Mutations in a nanobody directed at a putative restriction endonuclease domain

The target was a putative restriction endonuclease domain-containing protein from Bryobacterales, and the sequence used may represent a single domain of it.

Target sequence: MDASDPDQYLRGAPELVIEVKSPSNTRRQLQELAALCLANGALEFWIVDPDASNVSVVRAEGSAVVYASGSCIPLAPFRGGELAVDEIFG

Starting nanobody (VHH, 124 residues): QVQLVESGGGLVQAGGSLTLSCVASGRTSSILGVGWFRQAPGKEREFVAAITWSLGFPNYADSVKGRFTISRDDAKNTVYLQMNSLKPEETAVYYCAAQGSTYDPGSEGLYDYWGQGTQVTVSS

Predicted starting complex, target first:
């Protein structure tokens, strides 16, 4: 029910881009990818960090928020509701 | 437990530059982000800038964008605030603070750990 809504994809550029951090990703590479995606129409860019068990949500307006274990990520820009971080990693 | 120690405050002329440092120690792996706040005499403490700990995404108050730069030294558990083009109204005690439970950079009440503060005085 998250970014997989096919009607949103059919309307053009992806509104939510999700990257899973790997050991090969540098901090600079992830920052540059976030900026590129947000400049090209994404509403949010998420970086899922399996080692830290958190999700960094970078938004087009330039803010970043980090959701750690025990918290929930709002899905308001998409279809509403929320996604528990523990469900991503559990 | 996280301890934060600020340094780098001092007296500077209007238009000048100053770099503040915030060294974190203790359980630094639990830090989600570090921010800077400032409090001028007779005013409420206000947000200046913050940076996510792991990935270094910055956020700035509108009043300092383009003049201040926040950065993190990965090797030293240190966050820097480079302040350029300083104005007399930016005279304040500057505090370093860290969030360990939730990171929302402008939300003062979510910062769990606070430093003692460092005085910045900008003369006209």
């Amino acid at each position: 029910m998250d970014a997989s809504d096919p009607d949103q994809y059919l309307r053009g550029a992806p509104e939510l881009v999700i990257e899973v951090k790997s050991p090969s990703n540098t901090r600079r590479q992830l920052q540059e990818l976030a900026a590129l995606c947000l400049a090209n129409g994404a509403l949010e860019f998420w970086i899922v960090d399996p080692d830290a068990s958190n999700v960094s949500v970078v938004r087009a307006e330039g803010s970043a928020v980090v959701y750690a274990s025990g918290s929930c990520i709002p899905l308001a820009p998409f279809r509403g509701g929320e996604l528990a971080v523990d469900e991503i990693f559990g | 437990q996280v301890q934060l120690v600020e340094s780098g405050g001092g007296l500077v002329q209007a238009g000048g530059s100053l770099t503040l440092s915030c060294v974190a120690s203790g359980r630094t792996s639990s830090i989600l982000g570090v921010g800077w706040f400032r409090q001028a005499p007779g005013k409420e403490r206000e947000f200046v800038a913050a940076i996510t700990w792991s990935l270094g995404f910055p956020n700035y108050a509108d009043s300092v964008k383009g003049r201040f730069t926040i950065s993190r030294d990965d090797a030293k558990n240190t966050v820097y605030l480079q302040m350029n083009s300083l104005k007399p109204e930016e005279t304040a005690v500057y505090y370093c603070a860290a969030q360990g439970s939730t990171y929302d950079p402008g939300s003062e009440g979510l910062y769990d750990y606070w430093g003692q503060g460092t005085q910045v005085t900008v003369s006209s």

The site comprised helical residues Arg27, Leu30, Gln31 and Ala34, strand residues including Ile47, Asp49, Val58 and Gly62 to Val66, and nearby loop residues such as Lys21 and Ala68. All structures and binding effects described here were computed, not measured. Residues are numbered sequentially along each chain, without an antibody numbering scheme.

In the starting model, the nanobody's CDR2 lay against the helix and strands, while CDR3 met the strand around target Val66. Framework Asp74 formed a salt bridge with target Arg27, which also lay near the like charge of framework Arg72. Each mutant was built on and compared with the current lead, initially the starting nanobody.

T102F, in CDR3, left predicted binding essentially unchanged. Thr102 had only grazed target Val66, whereas the phenylalanine rested on target Val65 and Tyr67, and CDR1 Leu32 gained contact with Val66. The added nonpolar contact brought no clear benefit, and the mutation was not kept.

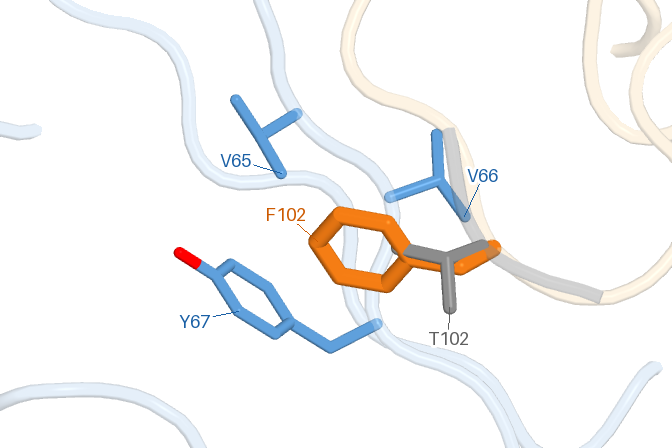
T102F beside target Val65, Val66 and Tyr67, with the old side chain in gray, the new one in orange and target residues in blue. Throughout, dashed lines are the polar contacts of just the one model drawn; the text counts only contacts that most of the models share.

N59R, in CDR2, scored level with the current lead and was set aside. Asn59 had lightly touched target Gly62 and Ser63, and the arginine only brushed Ser63, finding no charged partner. The backbone hydrogen bond between nanobody Tyr103 and target Val66 was lost in this model, without an evident net cost.

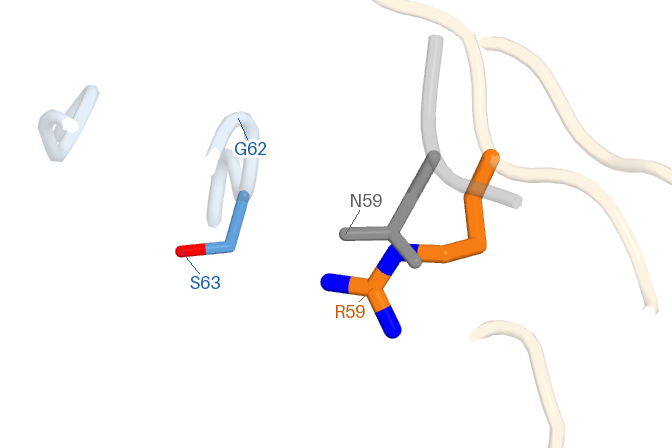
N59R near target Gly62 and Ser63.

D104H, in CDR3, was computed to be neutral. The histidine ring lay against target Val65 and Tyr67, where the aspartate had made only marginal contact with Val65, and nanobody Leu32 again reached Val66. As with T102F, covering this patch with a ring did not seem to pay, and the mutation was dropped.

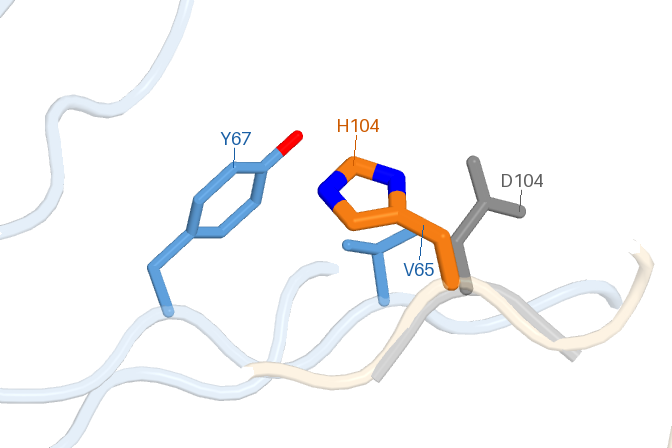
D104H with target Val65 and Tyr67.

N59D came out about even in the prediction and was not adopted. Of the asparagine's faint contacts with target Gly62 and Ser63, the aspartate kept only the latter, and nanobody Gly56 lost its backbone hydrogen bond to target Gln31. Since neither charge mattered much at position 59, this side chain probably contributed little.

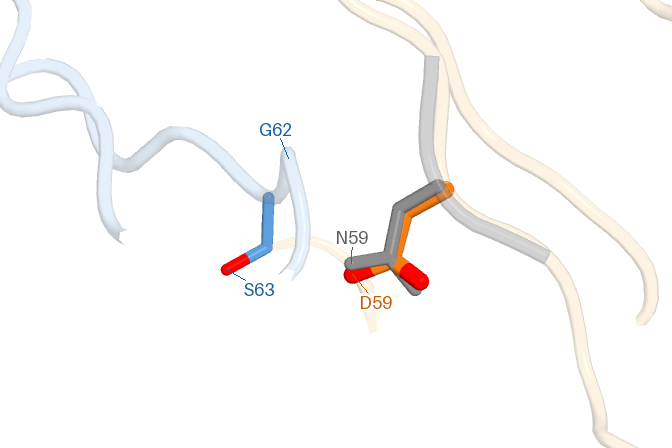
N59D near target Gly62 and Ser63.

F57I, in CDR2, was disfavored by the calculation. Phe57 had been seated among target Gln31, Ala34, Ile47, Val58 and Ala64, bridging helix and strands. The mutant could not be placed reliably on the target, so its contacts were unknown. Isoleucine is hydrophobic but smaller and branched, and presumably could not fill the space occupied by the flat ring.

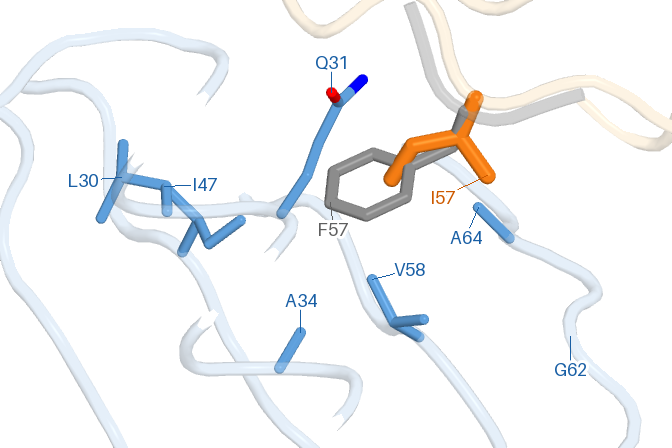
F57I among target Leu30, Gln31, Ala34, Ile47, Val58, Gly62 and Ala64.

T52L, also in CDR2, reduced predicted binding. The threonine had rested against target Val66, but with leucine the model of the complex became uncertain. The longer side chain may have crowded a close fit against the strand, and Thr52 was retained.

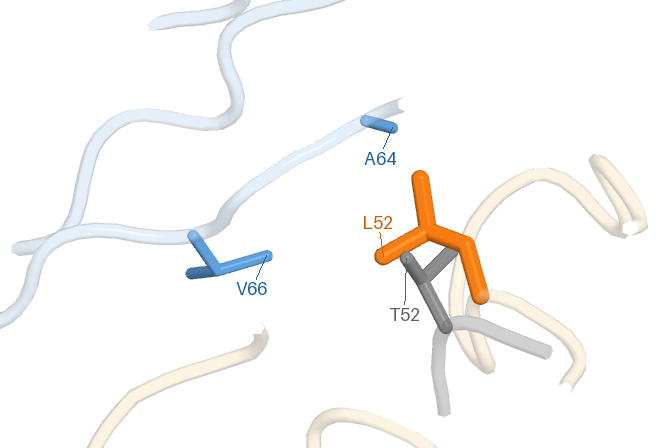
T52L beside target Ala64 and Val66.

T102G was computed to be favorable and became the current lead. Glycine, like threonine, made only glancing contact with target Val66, while nanobody Leu32 gained contact with that valine. The same Leu32 contact had appeared in the neutral T102F and D104H mutants, so the contacts alone did not explain the gain. Glycine's backbone freedom may have helped CDR3 settle against the strand.

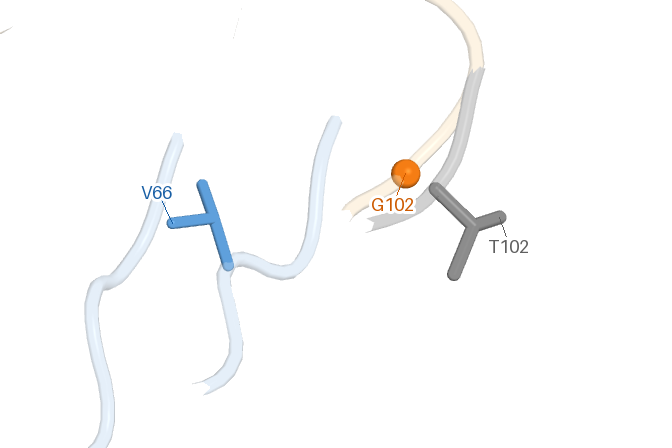
T102G next to target Val66.

G106L, in CDR3 of the T102G lead, made no appreciable difference to predicted binding and was not kept. Neither glycine nor leucine engaged the target consistently. Elsewhere, nanobody Asp104 gained contact with target Val65 and Leu32 lost contact with Val66. The added hydrophobic group apparently had no target surface to cover.

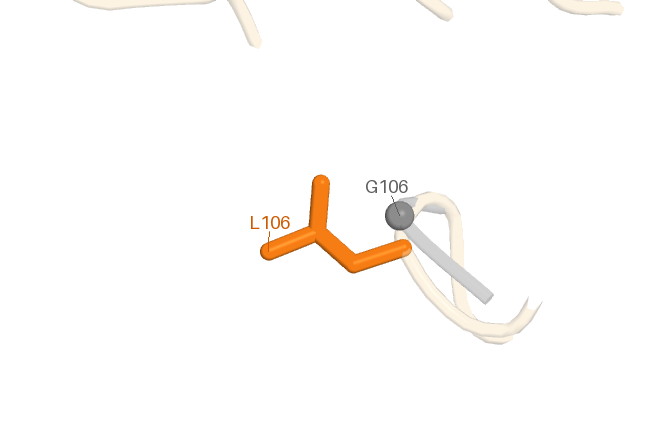
G106L, with no target residue close enough to be drawn.

Y103W, in CDR3, scored below the current lead and was discarded. Tyr103 had lain along target Ala64, Val65 and Val66, with a backbone-to-backbone hydrogen bond to Val66. No dependable binding geometry emerged for the tryptophan mutant. Its larger ring system may have been too bulky to let the two backbones pair.

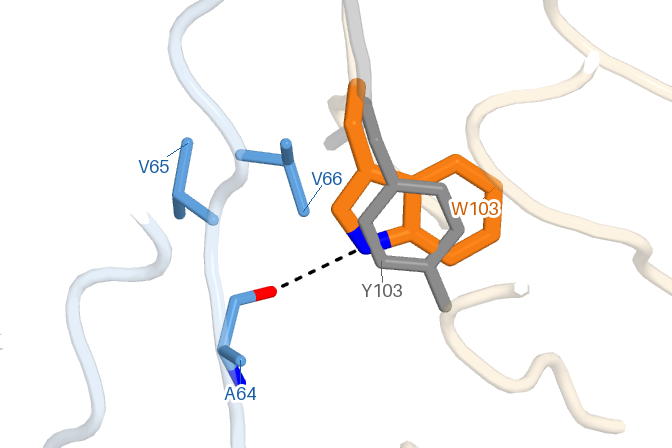
Y103W beside target Ala64, Val65 and Val66.

F57I, now made in the T102G background, came out far behind in the prediction. The phenylalanine had still been nestled among target Gln31, Ala34, Ile47, Val58 and Ala64, and the isoleucine mutant again lacked a trustworthy placement. A loss in both backgrounds supported the inference that this ring anchored the interface.

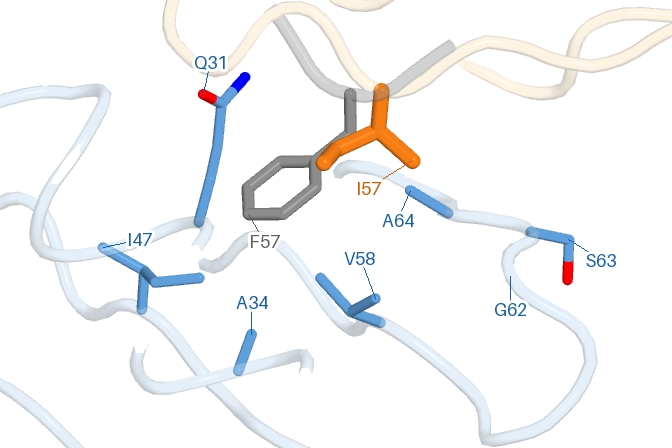
F57I in the T102G background, among target Gln31, Ala34, Ile47, Val58, Gly62, Ser63 and Ala64.

S54D, in CDR2, improved predicted binding and joined T102G in the current lead. Ser54 had formed a backbone hydrogen bond to target Arg27, and the aspartate preserved it while adding a salt bridge to target Lys21. This attraction plausibly outweighed repulsion from the nearby target Asp49. Nanobody Leu55 lost contact with Lys21, while Asn59 and Asp104 settled against target Ser63 and Val65, respectively.

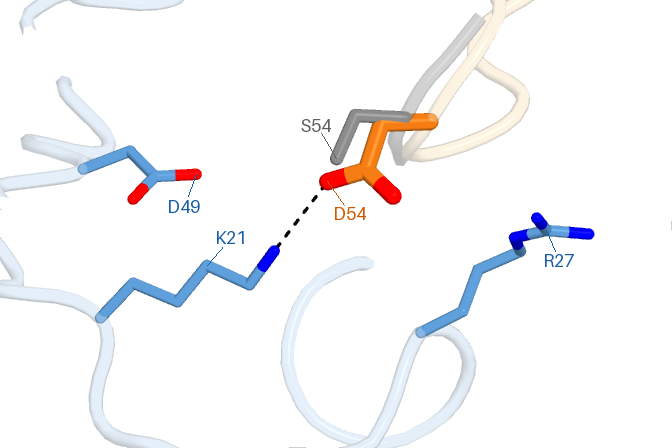
S54D with target Lys21, Arg27 and Asp49.

E108I, in CDR3, was neither favored nor disfavored by the calculation and was not carried forward. Neither side chain made persistent contact with the target. Exchanging a charge for a hydrophobic group probably mattered little because the position lay outside the interface.

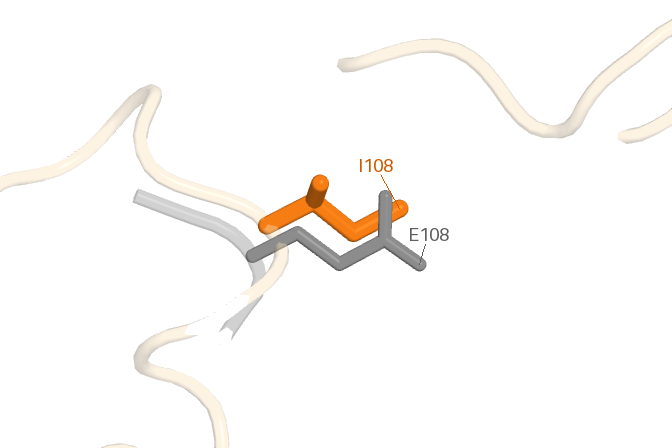
E108I, with no target residue within drawing range.

L32V, in CDR1, was computed to be unfavorable, so the leucine stayed. Both residues contacted target Val66, and the contacts gave no clear explanation. The shorter valine may have fitted less snugly or given less support to the neighboring loops.

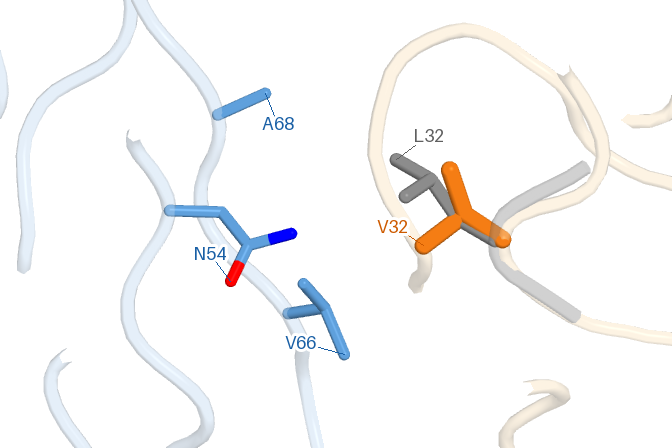
L32V near target Asn54, Val66 and Ala68.

L55R, in CDR2, scored far below the current lead. Leu55 had been tucked against target Leu30 and Ile47, with a backbone hydrogen bond to Gln31, whereas the arginine mutant had no well-defined position on the target. A long, charged side chain was probably a poor substitute on this hydrophobic patch, particularly with target Lys21 and Arg27 in the vicinity.

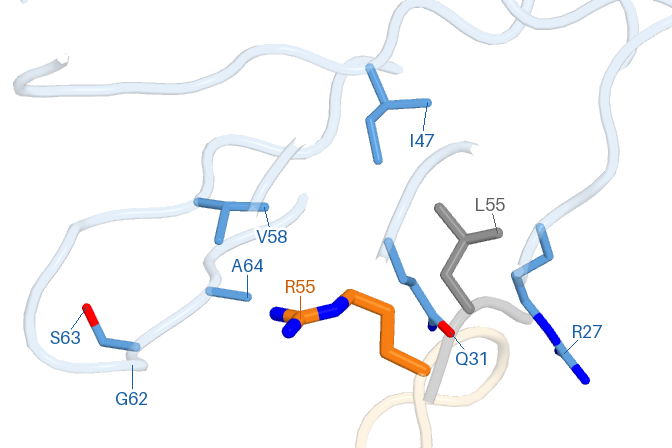
L55R with target Arg27, Gln31, Ile47, Val58, Gly62, Ser63 and Ala64.

L55A greatly reduced predicted binding, and Leu55 was kept. Alanine could in principle make the same backbone hydrogen bond to target Gln31, but is too short to replace leucine against Leu30 and Ile47, and the modelled complex was again unreliable. Together with L55R, this suggested a need for nonpolar bulk, beyond merely avoiding charge.

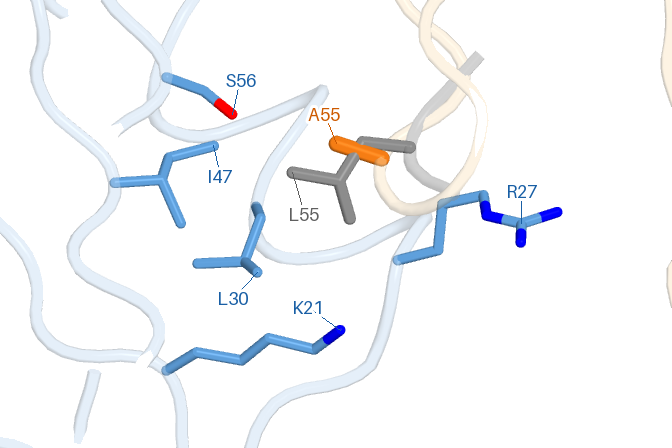
L55A with target Lys21, Arg27, Leu30, Ile47 and Ser56.

Y103F came out ahead in the prediction and was incorporated into the current lead. The phenylalanine kept the backbone hydrogen bond and contact with target Val66 but gave up the tyrosine's contacts with Ala64 and Val65. Nanobody Thr52 and Asn59 now reached Ala64, and Pro105 replaced Asp104 against Val65. Removing the hydroxyl may have let the loops sit closer to the strand, consistent with the predicted penalty for the bulkier tryptophan.

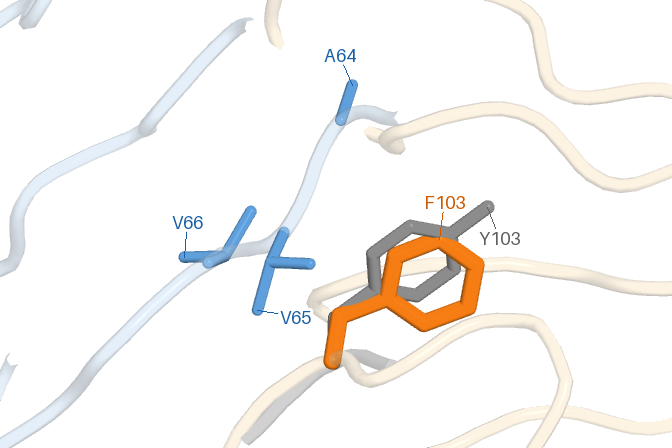
Y103F beside target Ala64, Val65 and Val66.

The best design overall was S54D+T102G+Y103F. Its predicted binding was far better than that of the starting nanobody, and its interface was modelled with confidence.

Final sequence: QVQLVESGGGLVQAGGSLTLSCVASGRTSSILGVGWFRQAPGKEREFVAAITWDLGFPNYADSVKGRFTISRDDAKNTVYLQMNSLKPEETAVYYCAAQGSGFDPGSEGLYDYWGQGTQVTVSS

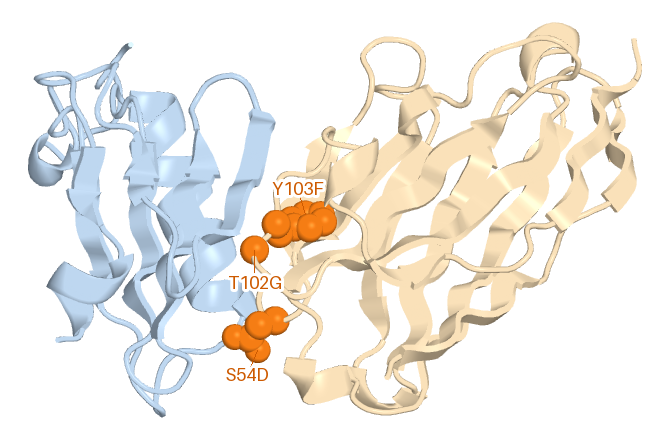
The final complex, with the target in pale blue, the nanobody in pale orange and the side chains that differ from the start as orange spheres.

Overall, the predictions favored a hydrophobic core supplied by CDR2: an aromatic ring at nanobody position 57 between the target's helix and strands, and leucine at 55 against target Leu30 and Ile47. Backbone hydrogen bonds from positions 55 and 56 to target Gln31 accompanied this core. Beside it, the calculations favored aspartate at 54, paired with target Lys21, while the untested framework Asp74 kept its salt bridge to target Arg27. Along the target's Ala64 to Val66 strand, they favored a compact threonine at 52, glycine at 102, and phenylalanine at 103 with its backbone bonded to Val66.

The changes to avoid, according to the predictions, were shrinking or charging Leu55, replacing the ring at 57, enlarging residues 52 or 103, and shortening Leu32. Charges at 59, rings at 102 or 104, and hydrophobic side chains at 106 or 108 brought no computed benefit.